# Nanobody design against a WXG100 family protein

The target was a WXG100 family type VII secretion target from Amycolatopsis.

Target sequence: MDASPDGGTEAAATTFAARAQEATRNLYRQASGLDGGGGLGSAAEVSEVLASLRLLTENVGRSLPELGAWLERRMCAGDLPQREFDAITRSVFDAASALARAQNLTMQLSQELGAAEVASRELMA

Starting nanobody, numbered sequentially: QVQLVESGGGSVQAGGSLRLSCAASGTTLSEALVGWFRQAPGKEREGVAALYARDGKPYYADSVKGRFTVSLDNAKNTVYLQMNSLKPEDTALYYCAALFRERVGSSSSQYLAYWGQGTQVTVSA

Modelled complex:
Amino acid sequence: MDASPDGGTEAAATTFAARAQEATRNLYRQASGLDGGGGLGSAAEVSEVLASLRLLTENVGRSLPELGAWLERRMCAGDLPQREFDAITRSVFDAASALARAQNLTMQLSQELGAAEVASRELMA
Amino acid sequence: QVQLVESGGGSVQAGGSLRLSCAASGTTLSEALVGWFRQAPGKEREGVAALYARDGKPYYADSVKGRFTVSLDNAKNTVYLQMNSLKPEDTALYYCAALFRERVGSSSSQYLAYWGQGTQVTVSA
């Protein structure tokens, strides 16, 4: 049984991110048959996995703006020493720019996974 | 389509003044975090000033504090960088960036980051 995490509130977001990483790694092992995994058993299973991956991708895309907003609030909170401002500003704007591009890519990925799911349903008919 | 266009660069002697403009189209800056950056040849890009437009609170690098002033004109949708008491070490390509979020529907956010092309400032001894 899963024990309570030790990390308190600080660990909650990182714990969920680590669980997502672990789950997707296990999906790969299962689908490929590594370490005695069963592989995929049917077109229906493929379609269900694609549907779940599409939703996972949408959730990743929804999380990215929240990470960017946190970085902005850190910069704007007034708690930062002015001497560190130059480095923090550069890092915040660079990270935010990368996060914005990443969000656009997750939208495109979600669309393609949806198309793959739709096409795979035709194999079940 | 969002664009940021800088203007106001040029050549000036040490001790002089310039005012840079960052005019936005396709969005409003009234909710944005706007940053001014500069990059001199052979150096890393550095943050110069920032303005969180919602509350009007400005932030400055130590090297420019007291000499530069960032401000927003909402009617013109333009952020300014007033640069006084210019020094040769202020010579750089200056550019602006804007960060903001939009909610899209009830469960989605879009994170936006835009960068201008830059305007050259040259300060001669």

All structures and binding outcomes here were predicted, with no experimental measurements behind them.

## L33R + Y59W + R101K + Y111W

In the starting nanobody, the first reference, L33 and Y59 touched target C76, R101 touched target A69, and Y111 hydrogen-bonded to target E72. Predicted affinity decreased sharply with these replacements. No reliable pose emerged to show why.

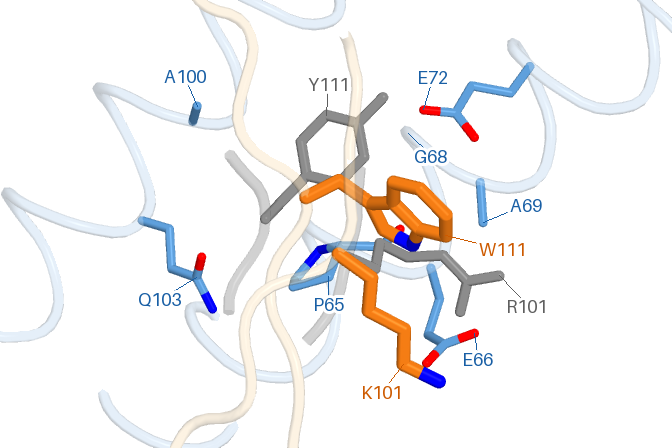
Y111W and R101K overlaid on the earlier pose near target A69 and E72, with old side chains gray, new ones orange and target residues blue. The close-ups each come from a single predicted structure, whose polar contacts are dashed; some don't hold up in repeat predictions, and the text doesn't count them.

## Y52R + A97G + R101K + S107F

Binder Y52, A97 and R101 rested against target C76, F93 and A69 respectively, and the backbone of S107 bonded to target R62. The predicted effect was negative. The complex was too uncertain to interpret.

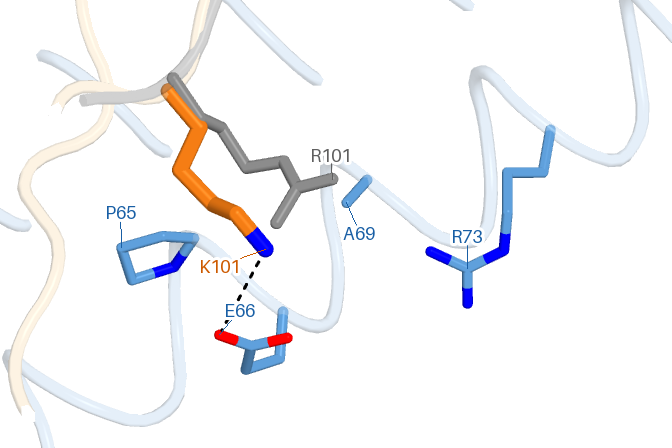
R101K beside target P65, E66, A69 and R73.

## V34I + Y52K

V34 in CDR1 grazed target F93, while Y52 in CDR2 lay against target C76. Predicted affinity increased, and this design became the reference. I34 and K52 only brushed those same partners, so the contacts did not explain the gain. Lysine may have suited the nearby acidic target E72, with which it paired in some later models.

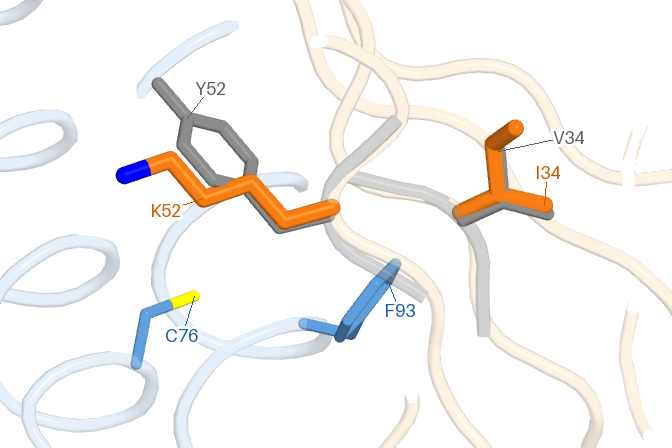
Y52K and V34I with target C76 and F93.

## G35I + L99F + R101G + Y111R

Binder G35 and L99 adjoined target F93, R101 formed a salt bridge with target E66, and Y111 spanned a helical surface including target P65 and A100. The replacements were predicted to destabilize the complex severely. No dependable pose was found, though arginine plausibly fitted tyrosine's largely nonpolar site poorly.

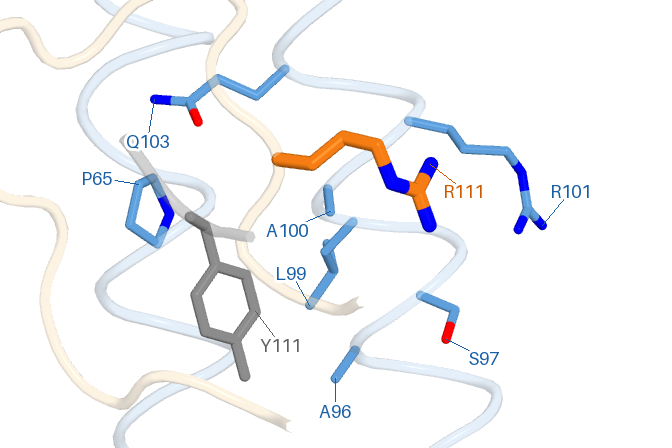
Y111R overlaid on the earlier pose near target P65, A96 and A100.

## F100V + V104I + S109R + Y111I

In CDR3, F100 and V104 lacked steady contacts, while S109 and Y111 bonded to target Q103 through their backbones. Predicted affinity decreased. R109 gained a salt bridge to target E66 as binder R101 lost its own. I111 kept target P65 and G68 but lost E72, A96, L99 and A100, so thinner packing may have contributed.

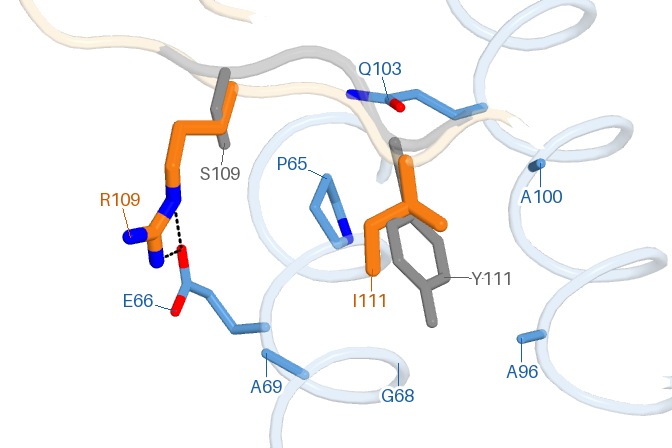
Y111I and S109R with target P65, E66, G68 and Q103.

## A98V + L99I + S108Y + Y111R

Binder A98 and S108 had only glancing contacts, whereas L99 and Y111 both met target E72 and A96. The predicted effect was strongly negative. Y108 gained a hydrogen bond to target Q103, and R111 paired with target E72 but left target A96, L99 and A100. The new polar contacts apparently could not make up for the lost nonpolar packing.

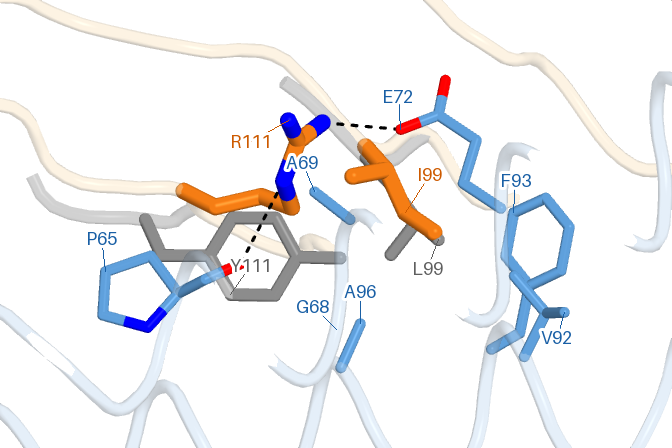
Y111R and L99I with target P65, E72, F93 and A96.

## Y59K + R101L + S108R + S109E

Binder Y59 bonded to the backbone of target C76, R101 paired with target E66, and S109 bonded to target Q103. This combination was predicted to destabilize the complex. K59 retained only target F85, L101 lost the salt bridge, and E109 brought a negative charge close to target E66. Any of these could have been costly.

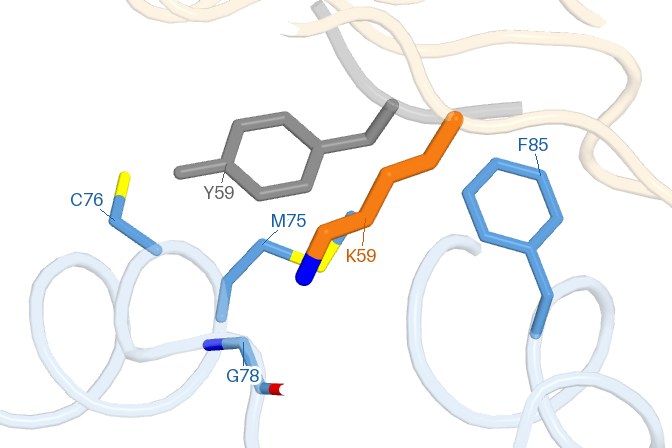
Y59K with target M75, C76, G78 and F85.

## G35H + Y59W + S109G + Y111R

Binder G35 skimmed target F93, Y59 contacted target C76 and F85, and S109 and Y111 held target Q103. A large decrease in predicted affinity followed. The nanobody could not be placed with confidence, leaving the cause open, although every design carrying Y111R fared very poorly.

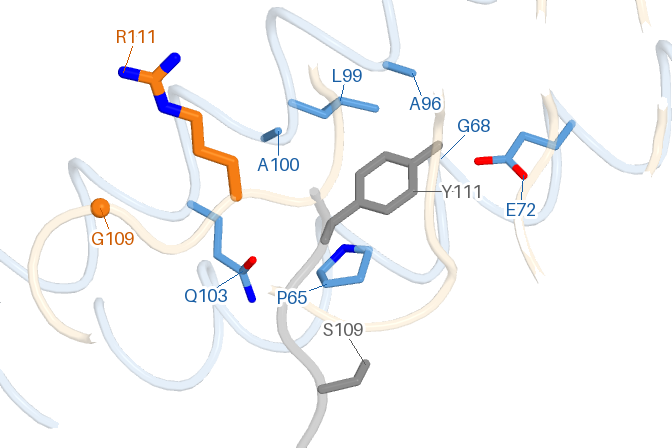
Y111R and S109G overlaid on the earlier pose near target P65, E72 and Q103.

## L99H + Y111L

Both CDR3 residues leaned on target E72 and A96, and Y111 also hydrogen-bonded to target G68 and E72. Replacing them had a strongly negative predicted effect. H99 touched target F93, A96 and S97, and L111 kept target P65, L99 and A100, but neither reached E72. Histidine may have been too polar for this surface.

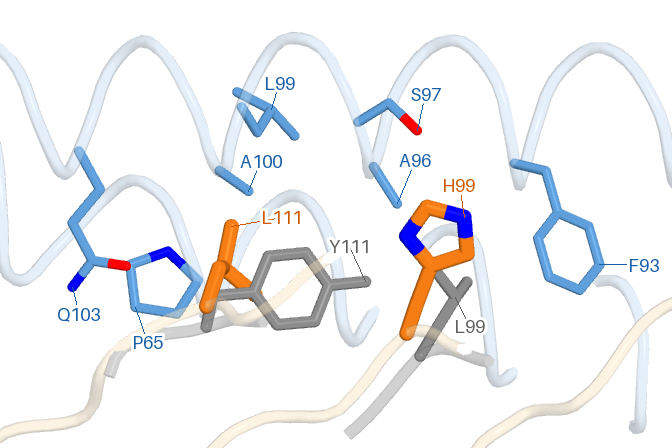
Y111L and L99H with target P65, F93, A96 and A100.

## Y59N + L99R

Binder Y59 covered target C76 and F85, and binder L99 covered target E72, F93 and A96. Predicted affinity decreased steeply. N59 found new backbone partners at target M75, D79 and L80, and R99 formed a salt bridge with target E72. However, they gave up target C76, F93 and A96, which probably mattered more.

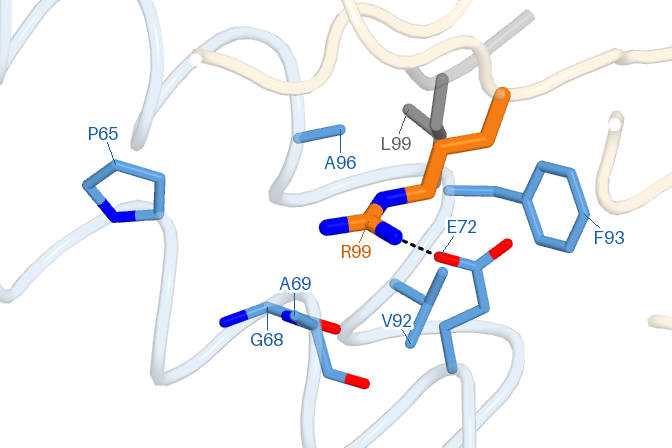
L99R with target G68, E72, V92 and F93.

## I34R + L99R

Binder I34 lightly touched target F93, against which binder L99 was packed. The two arginines were predicted to destabilize the complex greatly. There was no trustworthy pose, but the result was consistent with charge being unwelcome beside this aromatic ring.

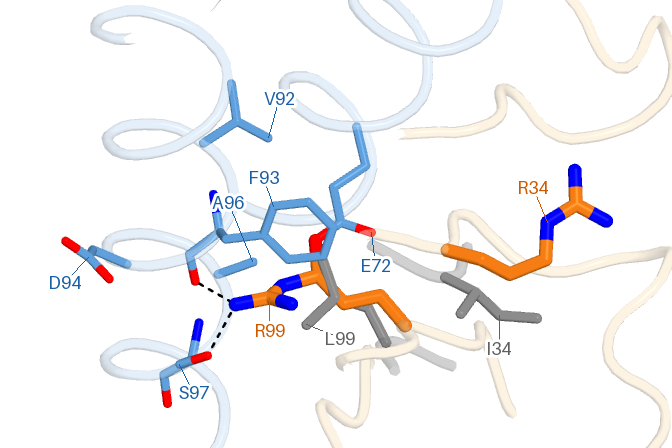
L99R and I34R near target E72, F93 and A96.

## R101I + Q110R + Y111I + L112S

Binder R101 paired with target E66 and Y111 bonded to target G68 and E72, while Q110 and L112 made marginal contacts. The predicted effect was positive, making this design the reference. I101 settled on target G68 and A69, and I111 covered target P65, A96, L99 and A100 while keeping its backbone bond to target Q103. Broader nonpolar packing may have offset the lost polar bonds. Y111I had also appeared in a losing design, so its value probably depended on its neighbors.

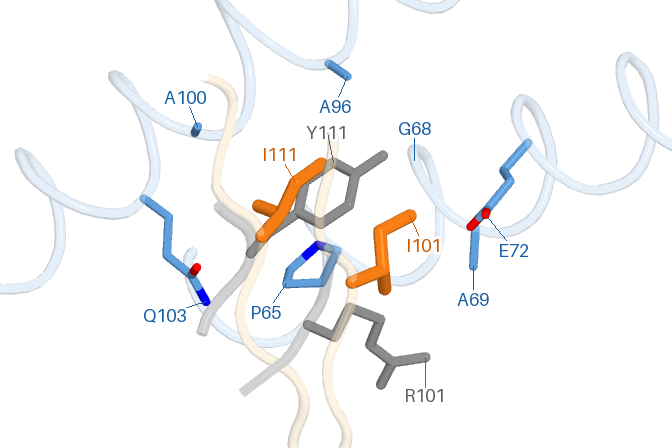
Y111I and R101I with target P65, G68, A69, A96 and A100.

## D55T + I101Y

D55 in CDR2 had no persistent partner, and I101 in CDR3 sat on target G68 and A69. Predicted affinity was essentially unchanged, and the reference was kept. Y101 lay across target P65, E66 and A69 and hydrogen-bonded to E66, perhaps an even trade for leaving G68.

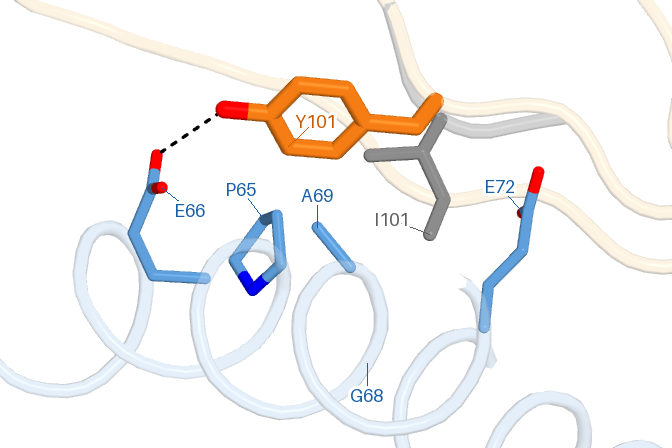
I101Y with target P65, E66, G68 and A69.

## L33E + Y59L + R110W + I111A

Binder L33 touched target E72, M75 and F93, Y59 held target C76, R110 grazed target P65, and I111 covered the patch around target A96. The predicted effect was heavily negative. With no credible pose, repulsion from target E72 and lost packing at binder position 111 remained only possibilities.

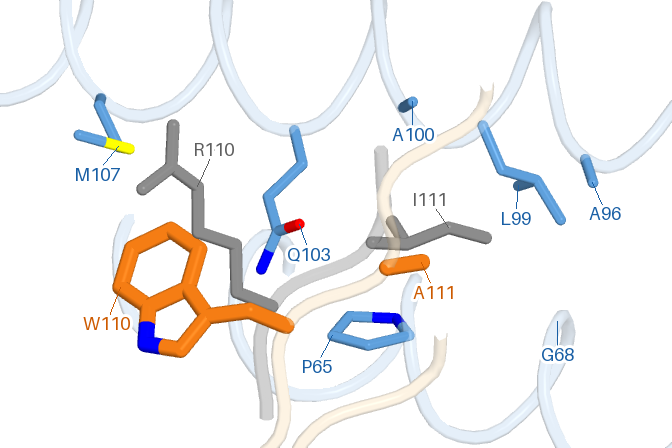
I111A and R110W near target P65, A96, A100 and Q103.

## L33D + Y59Q + A98V + I101M

Binder L33 and, faintly, A98 contacted target F93, while Y59 bonded to target C76 and I101 met target G68 and A69. Predicted affinity decreased. M101 spread onto target P65 and E72, but Q59 lost the bond to C76, and D33 left F93 while sitting close to the like-charged E72. These changes likely outweighed the added packing.

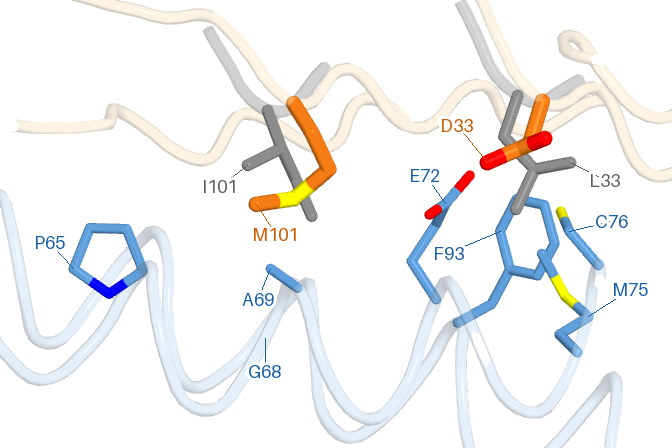
L33D and I101M with target A69, E72, M75 and F93.

## L33R + Y59A + A97V + R103L

Binder L33 and A97 touched target F93, Y59 held target C76, and R103 formed a salt bridge with target E66. The replacements were predicted to destabilize the complex substantially. V97 stayed on F93, but R33 left it while pairing with target E72. A59 lost C76 and L103 lost E66, so the damage may have been cumulative.

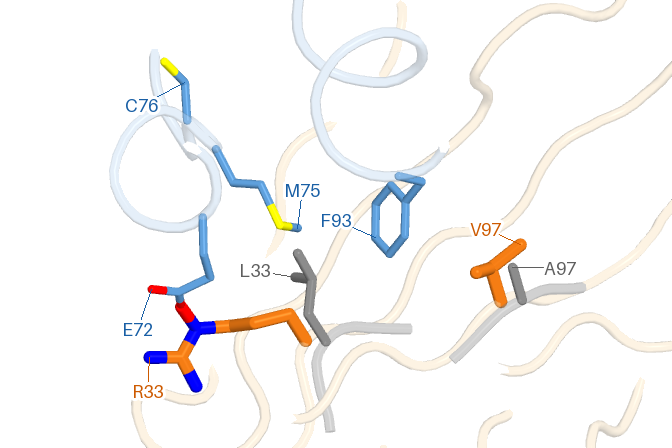
L33R and A97V with target E72, M75, C76 and F93.

## L99I + F100I + S107T + S109R

Binder L99 lay on target F93 and A96, S109 hydrogen-bonded to target E66, and F100 and S107 had no stable contacts. Predicted affinity increased, and the replacements were carried forward. I99 preserved the packing, while R109 formed a salt bridge with target E66 despite approaching the positive target R73. That bridge was a plausible contributor, although S109R and L99I had each appeared in a losing combination.

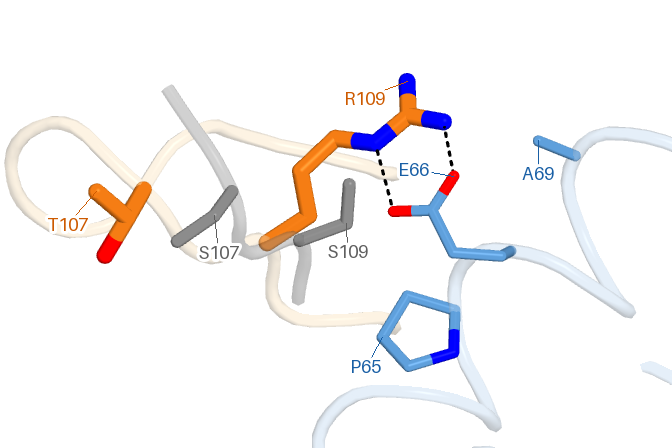
S109R and S107T with target P65, E66 and A69.

## V34I + Y52K + L99I + F100I + R101I + S107T + S109R + Q110R + Y111I + L112S

This last reference was the best design overall, with a confidently modelled interface and a large increase in predicted affinity over the start.

Final sequence: QVQLVESGGGSVQAGGSLRLSCAASGTTLSEALIGWFRQAPGKEREGVAALKARDGKPYYADSVKGRFTVSLDNAKNTVYLQMNSLKPEDTALYYCAAIIIERVGSTSRRISAYWGQGTQVTVSA

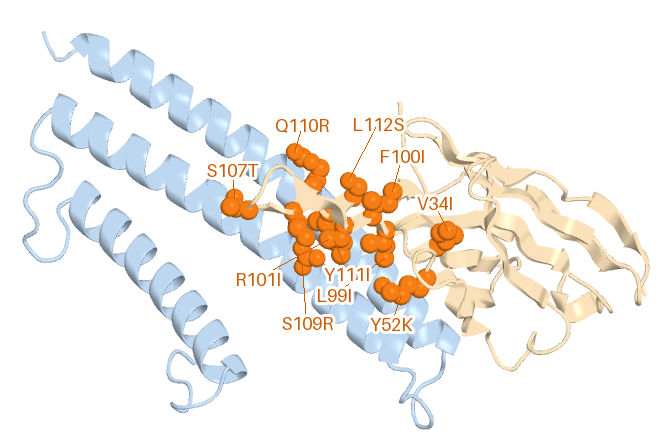
The final complex, with the target pale blue, the binder pale orange and side chains changed from the start as orange spheres.

The predictions favored nonpolar coverage of the target's helices. Binder L33, F37, A97, W115 and leucine or isoleucine at 99 surrounded target F93. I111 covered target P65, A96, L99 and A100, while binder position 101 accepted isoleucine or tyrosine over target A69.

Around this core, the favored design kept Y59 on target C76 and F85, along with backbone bonds from binder positions 109 and 111 to target Q103. It also matched charges, with binder K52 and R109 facing target E72 and E66, and the unvaried framework residues E44 and R45 facing target R90 and D94.

The predictions disfavored designs with charge at binder positions 33, 99 or 111, glutamate at 109, bulk at 35, or any replacement of Y59. New salt bridges did not rescue designs that gave up core packing. Because no replacement was tested alone, these preferences were inferred from combinations.